A protein surface crowded with arginine and lysine poses an awkward chemical problem: its charges are well solvated, and a binder must compensate for the water it displaces while also fitting the nonpolar groups between them. The site considered here, on small ribosomal subunit protein uS4 from Thermococcus sibiricus, was of this kind.

The target sequence was: MGDPKRQRKRYETPSHPWIKERLDRERVLVQKYALKNKKELWKHETQLKNFRRRARRLLAARGKQAEIERAQLLQRLARLGILPEGAHLDDVLSLTIDDILERRLQTLVFKKGLARTIKQARQLIVHGHIEVNGQIIRSPSYLVLKEEEDGITYGRASPFANSQHPERMVIEEVQKGEAQ

The starting design, a helical minibinder of 73 residues, was: DVEERVLREDVEADFAELMAMIQIALAGDPDLMRRTIRALERLRARALANLTDESVDQFQMDAQELFEDAINQ

Modelled complex:
Amino acid sequence: MGDPKRQRKRYETPSHPWIKERLDRERVLVQKYALKNKKELWKHETQLKNFRRRARRLLAARGKQAEIERAQLLQRLARLGILPEGAHLDDVLSLTIDDILERRLQTLVFKKGLARTIKQARQLIVHGHIEVNGQIIRSPSYLVLKEEEDGITYGRASPFANSQHPERMVIEEVQKGEAQ
Amino acid sequence: DVEERVLREDVEADFAELMAMIQIALAGDPDLMRRTIRALERLRARALANLTDESVDQFQMDAQELFEDAINQ
Repeated sequence: MGDPKRQRKRYETPSHPWIKERLDRERVLVQKYALKNKKELWKHETQLKNFRRRARRLLAARGKQAEIERAQLLQRLARLGILPEGAHLDDVLSLTIDDILERRLQTLVFKKGLARTIKQARQLIVHGHIEVNGQIIRSPSYLVLKEEEDGITYGRASPFANSQHPERMVIEEVQKGEAQ
Repeated sequence: DVEERVLREDVEADFAELMAMIQIALAGDPDLMRRTIRALERLRARALANLTDESVDQFQMDAQELFEDAINQ
């Protein structure tokens, strides 16, 4: 009764352009940020939906407690570097998934030139070669606070702390070539 | 209650979107579609039974995983 071709793959391609566009966007994001899988992406999308849900509640709320919670939400997002200081609740509703993904430790390690590729950045973090303000962080998905950004370095006990380390020299050559 | 209403609206919006996607994507496999719909309905019921930010977040994660598994087996 089963179709052997369909057992390997239930869905050859999306037949509806809307579904295809969504699946393609997810694939592009996973590739762009070198996420482990789509589940990592969905975790950040859930974070975004949570921020937006809190903003919707606070836009409808009134009173002194609501004003405190509004300030706390906006201050938290400003501290994460996702929104500027002085932002409004409406700005939360306009956030994109990229705004969150850009704050991942993995992303910043690559963009700061500590890794040759964004995939290598993930490996450095997982293996304990990256410190944030002197603390080893092993989570690529750690959202870096704006104040922590300048504190992202190679771990002091890491072989990568030596500028003459062969892997550091390869990374520096790649970074110089990309700048050119 | 504004808090409960916003939480319920998020569950219902995501449920409606995924229901539509399931019916389109799985139209060629009625048995898989039915099982997937039943699973999504159970996830929705679980979230609605205890509406919190954490349960809505968990519903959104579980529902995305359910859909992805169904279209990829």

In the starting complex, the binder's first and third helices lay across the target, from its Arg53, Arg56 and Arg57 cluster to the region around its Trp18, Ile19 and Trp42. In each round, a script introduced mutations into the working design, the best found up to that point. All structures and binding effects were computational predictions, and experiments might show something different.

Round 1 changed Val6 to Glu, Glu9 to Asp, Asp53 to Gln and Glu65 to Trp, and the variant was predicted to bind far worse. Binder Val6 had rested against target Arg53 and Arg57, while binder Asp53 had formed salt bridges with both and with Arg54. The two glutamates had made only marginal contact. Disturbing the partners of the arginine cluster may have caused the loss, but the variant could not be placed reliably, so its contacts were unknown.

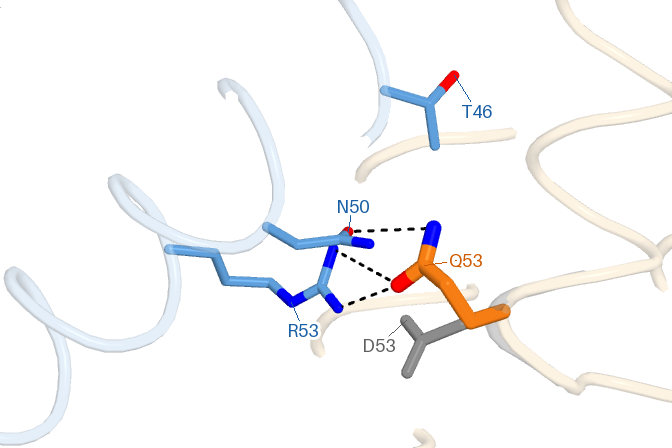
Binder Asp53 to Gln near target Thr46, Asn50 and Arg53, with the old binder superposed on the new pose, the old side chain gray, the new one orange and target residues blue. The close-ups each come from a single predicted structure, whose polar contacts are dashed; the description keeps to bonds found in a majority of the models.

In round 2, Leu7 to Met and Asp14 to Glu left predicted binding essentially unchanged. In the first helix, methionine grazed target Arg53 and Arg57 as leucine had, and the longer acid preserved the salt bridge to target Lys49. Both mutations conserved the local chemistry, and neither was retained.

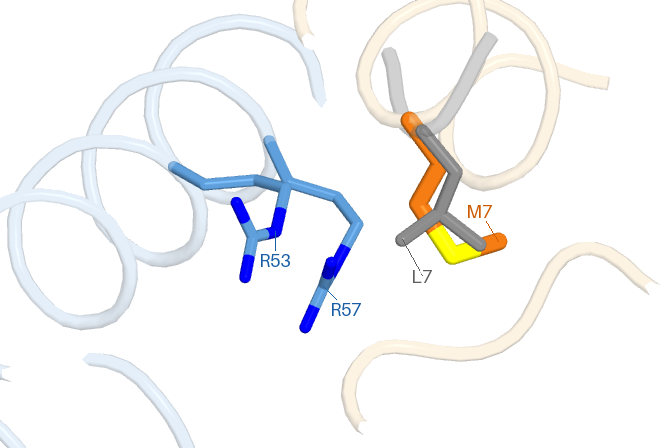
Binder Leu7 to Met beside target Arg53 and Arg57.

Round 3 combined Met21 to Asp with Ala25 to Tyr, giving a design neither superior nor inferior by the score. Binder Met21 had lain against target Trp18, Ile19 and Arg22; aspartate gave up the tryptophan contact and formed a salt bridge with the arginine. The tyrosine reached much farther than alanine, covering target Tyr11 through Pro14 and hydrogen bonding to Tyr11 and Thr13. A gain at one position may have offset a loss at the other, and the starting design stayed in place.

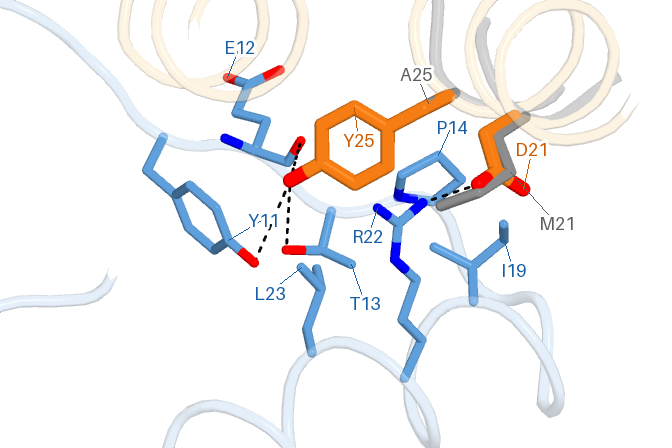
Binder Ala25 to Tyr and Met21 to Asp, with target Tyr11 through Pro14, Ile19, Arg22 and Leu23.

Val2 to Lys and Gln73 to Pro, in round 4, produced a poorer predicted binder. Both original residues had only brushed the target. The lysine put a positive charge near target Arg62, the proline made no lasting contact, and the salt bridges from binder Glu17 to target Arg22 and from binder Asp53 to target Arg54 disappeared. Charge repulsion plausibly contributed, and the pair was discarded.

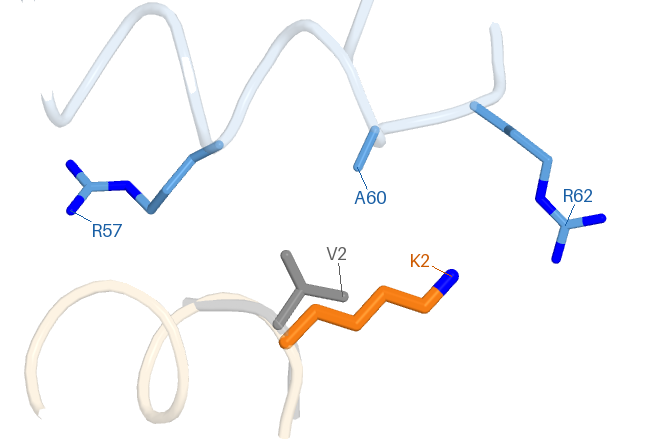
Binder Val2 to Lys near target Arg57, Ala60 and Arg62.

Round 5 introduced Glu3 to Trp, Ile24 to Ser, Gln60 to Glu and Asn72 to Asp. The result was far inferior by the score and had no dependable binding geometry. Binder Glu3 had contacted target Arg57, binder Ile24 had fitted against target His16 and Ile19, and binder Gln60 had lain along target Lys49. A small, polar serine would probably replace the isoleucine's packing poorly, although its effect could not be separated from the others.

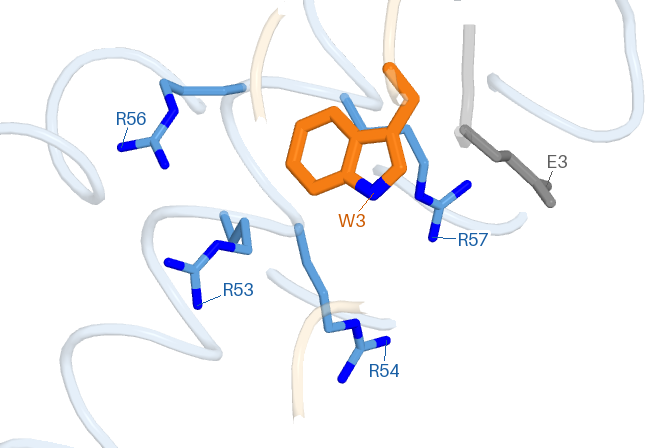
Binder Glu3 to Trp, with target Arg53, Arg54, Arg56 and Arg57.

With Glu9 to Asp and Ile24 to His, the round 6 variant was predicted to bind about as well as the working design, which was kept. The shorter acid lost a faint contact with target Arg56. Histidine stayed against target His16 and exchanged target Ile19 for Trp18, suggesting that a ring could stand in for the branched side chain.

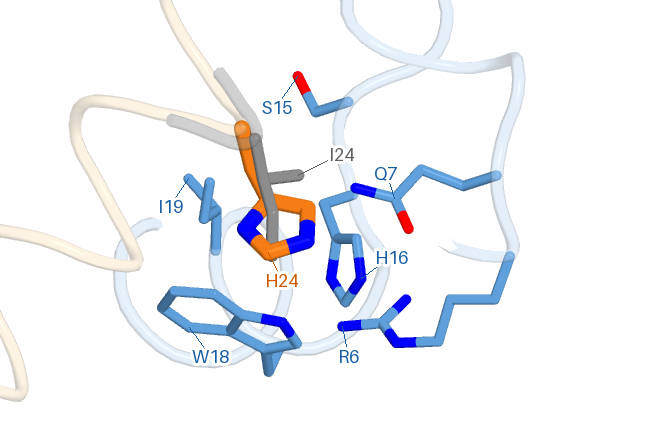
Binder Ile24 to His among target residues including His16, Trp18 and Ile19.

Round 7 changed Asp10 to Gln and Gln64 to Glu, yielding a much poorer predicted binder. Binder Asp10 had formed salt bridges with target Arg53 and Arg56, which a neutral amide cannot do. Binder Gln64 had hydrogen bonded to target Arg22 while lying against Trp42, where a carboxylate might be costly to desolvate. Either change could have been responsible, and the new complex was too uncertain to distinguish them.

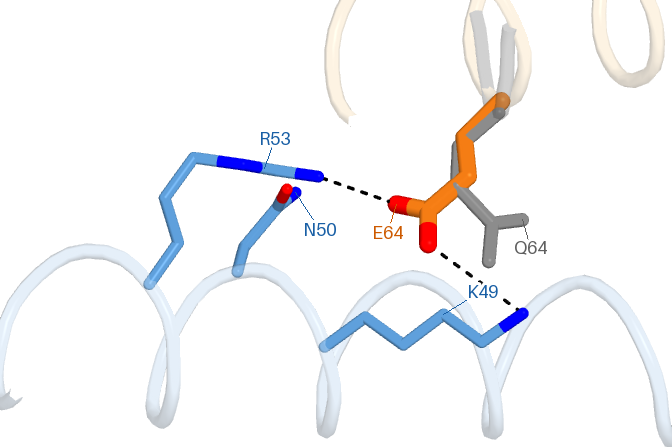
Binder Gln64 to Glu, with the old binder overlaid on the new pose and target Lys49, Asn50 and Arg53 drawn.

Round 8 changed Gln64 to Asn and Glu68 to Asp, yielding a better predicted binder that became the working design. Each third-helix side chain lost a methylene but kept its functional group. Binder Asn64 still hydrogen bonded to target Arg22, binder Asp68 still paired with target Lys38, and both remained against target Trp42. Elsewhere, binder Ala20 and Ile24 gained contact with target Trp18. The shorter side chains may have let the helices settle more snugly, since their own contacts offered little explanation.

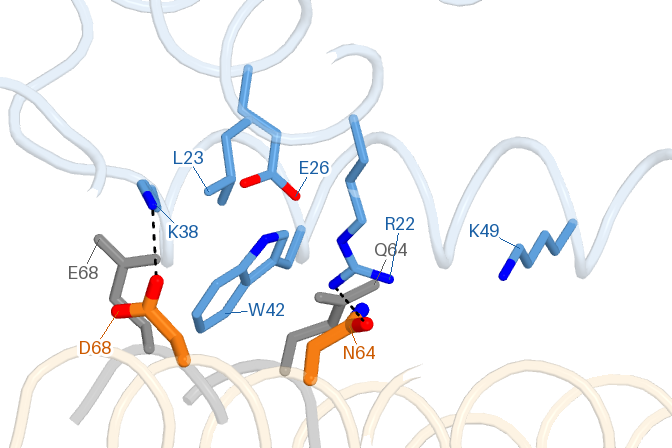
Binder Glu68 to Asp and Gln64 to Asn, with target residues including Arg22, Glu26, Lys38 and Trp42.

In round 9, Asn72 to Phe and Gln73 to Tyr made the design slightly superior by the score, and both were carried forward. Neither of the old terminal residues had held a stable contact. Binder Tyr73 now lay against target Arg8 and Lys9, while binder Phe72 skimmed the same residues and target Lys38. Aromatic rings can associate with the long, cationic side chains of arginine and lysine, which may account for the modest gain.

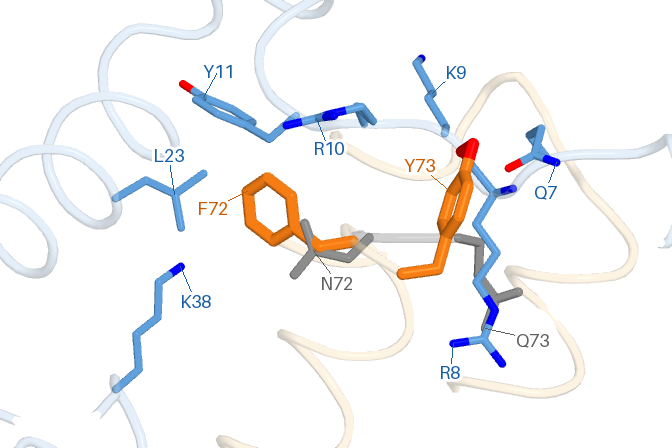
Binder Gln73 to Tyr and Asn72 to Phe near target Gln7 through Tyr11 and Lys38, with the old binder superposed on the new pose.

Round 10 brought together Asp57 to Asn, Gln60 to Ile, Asn64 to Arg and Tyr73 to Arg; the variant was predicted to bind worse and was set aside. At binder position 57, a salt bridge to target Arg53 became a hydrogen bond, whereas binder Ile60 preserved the contact with target Lys49. Binder Arg64 paired with target Glu26 but approached Arg22, and binder Arg73 made backbone hydrogen bonds but sat near target Arg8. The added positive charge seemed to cost more than the new bonds returned.

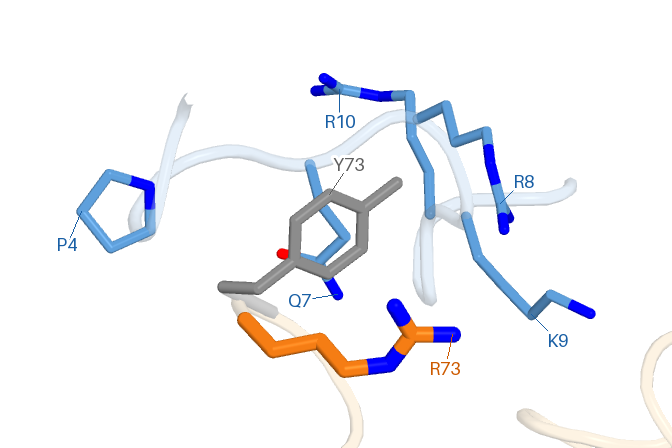
Binder Tyr73 to Arg beside target Pro4 and Gln7 through Arg10.

The mutations of round 11 were Ala20 to Trp, Ala25 to Ile, Met61 to Glu and Tyr73 to Glu, and the design was far inferior by the score. No trustworthy arrangement of the complex emerged. Binder Ala20 had sat against target Trp18, perhaps leaving little room for an indole. The glutamates replaced binder Met61, which had lain across target Lys39, Trp42 and Lys43, and the terminal tyrosine. Lost packing or crowding may have outweighed any attraction to the basic surface.

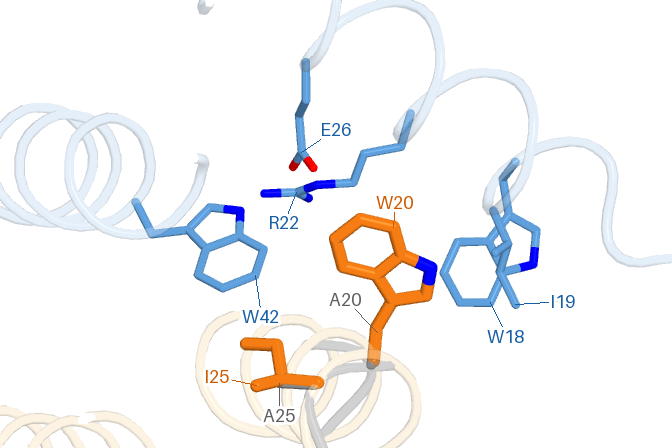
Binder Ala20 to Trp and Ala25 to Ile, with the old binder overlaid on the new pose and target residues including Trp18, Ile19 and Arg22.

Round 12 tested Met61 to Tyr with Tyr73 to His and gave a poorer predicted binder. Binder Tyr61 touched the same target residues as methionine had, while binder His73 traded packing against target Arg8 and Lys9 for a backbone hydrogen bond to that arginine. Binder Glu17 and Ala20 also lost contact with target Trp18. Reduced packing in both regions was a possible cause, and the working design stood.

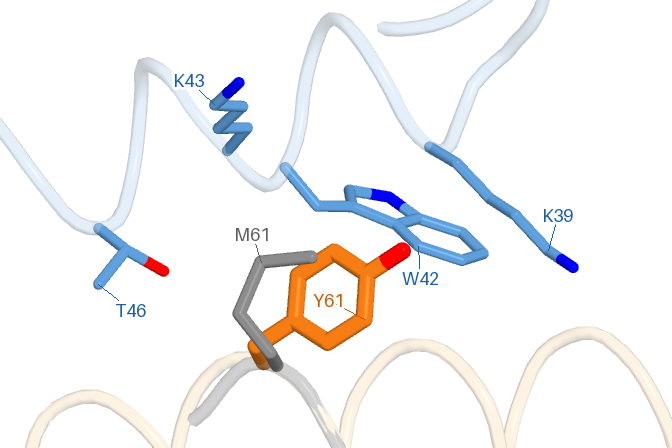
Binder Met61 to Tyr, with target Lys39, Trp42, Lys43 and Thr46.

After Ile24 to Gln and Asp57 to Tyr in round 13, the binder was predicted to bind much worse, and its position on the target was unresolved. Binder Ile24 had nestled among target His16, Trp18 and Ile19. Binder Asp57 had hydrogen bonded to target Asn50 and paired with Arg53. The mutations thus removed both a nonpolar contact residue and a well-placed charge, either of which might have mattered.

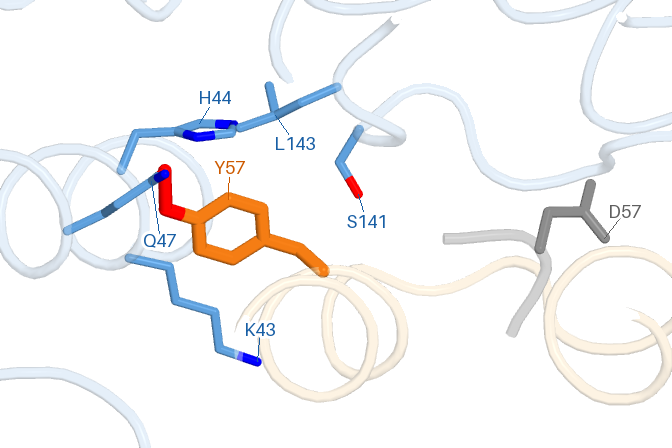
Binder Asp57 to Tyr, with the old binder superposed on the new pose and target Lys43, His44, Gln47, Ser141 and Leu143 drawn.

Round 14 changed Leu7 to Met, Ala13 to Glu, Asp14 to Glu and Leu18 to Phe. This slightly better predicted binder became the working design. Binder Phe18 lay against target Arg22, which leucine had scarcely reached, and binder Glu17 regained its salt bridge to that arginine. Binder Met7 and Glu14 kept their predecessors' contacts, and binder Glu13 had no persistent partner. Because the mutations at positions 7 and 14 had been neutral together in round 2, the ring or the extra negative charge was the likelier source of the gain.

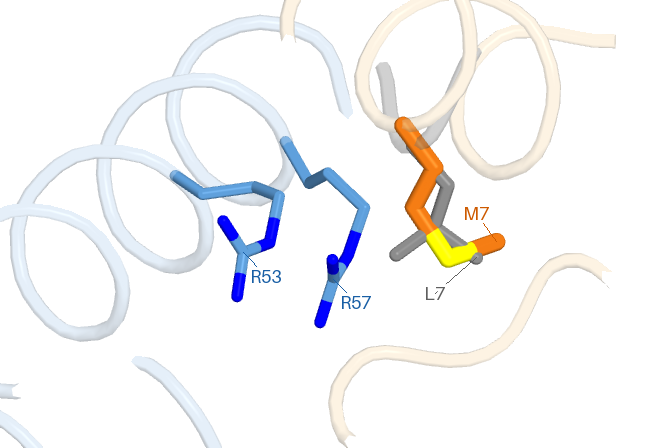
Binder Leu7 to Met, shown with target Arg53 and Arg57.

Phe18 to Glu and Met61 to Tyr, in round 15, left the design far inferior by the score, and neither was adopted. Binder Glu18 replaced packing against target Arg22 with a salt bridge, while binder Glu17 lost its own bridge to that residue. Binder Tyr61 lacked methionine's contact with target Lys43, and binder Glu17 and Ala20 again parted from target Trp18. The resemblance to round 12 cast suspicion on the tyrosine, although it was never tested alone.

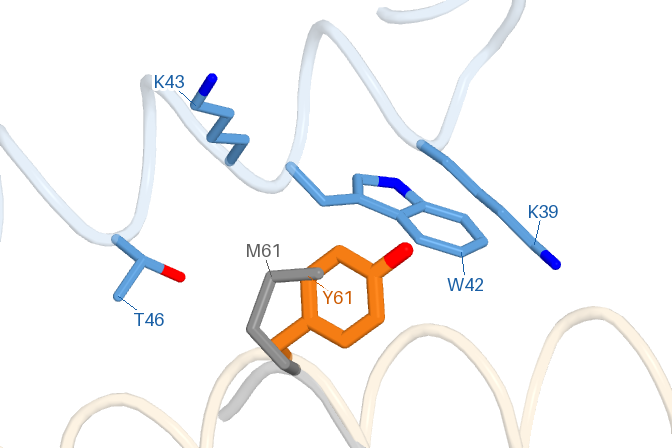
Binder Met61 to Tyr beside target Lys39, Trp42, Lys43 and Thr46.

The best design overall was that of round 14, which also carried the mutations of rounds 8 and 9. It was predicted to bind far better than the starting design, with a confidently modelled interface.

Its sequence was: DVEERVMREDVEEEFAEFMAMIQIALAGDPDLMRRTIRALERLRARALANLTDESVDQFQMDANELFDDAIFY

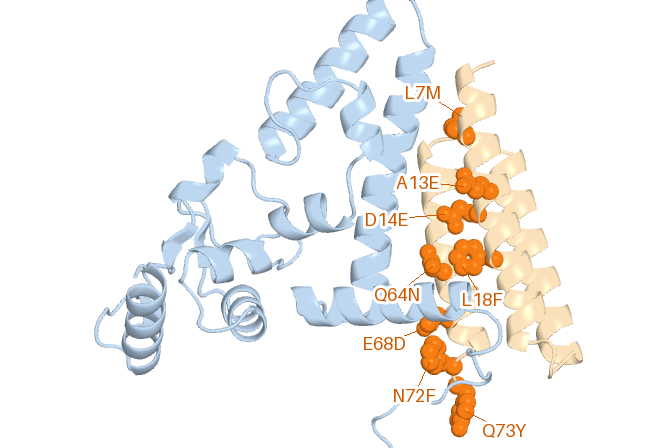
The whole final complex, with the target pale blue, the binder pale orange and side chains that differ from the start as orange spheres.

Taken together, the predictions favored acids placed against particular basic partners: binder Asp10, Asp53 and Asp57 at the target's arginine cluster, with binder Val6 packed alongside, and either acid at binder position 14 for target Lys49. Around target Trp18 and Ile19, they favored a small residue at binder position 20 and substantial packing groups at 21 and 24, although His24 was tolerated, as was Asp21 when accompanied by Tyr25. Target Trp42 was best served by the binder's flexible Met61 and its short Asn64 and Asp68. Aromatic rings at binder positions 18, 72 and 73, facing target arginine and lysine side chains, accompanied smaller gains.

The predictions disfavored designs that neutralized the acids at the arginine cluster, put positive charge near the target's basic residues, or replaced binder Ile24 with serine or glutamine or binder Met61 with glutamate or tyrosine. Since mutations always came in groups, these preferences remained inferences. Even on so basic a surface, the favored designs kept their packing residues at binder positions 6, 18, 61 and 73 rather than exchanging them for more negative charge.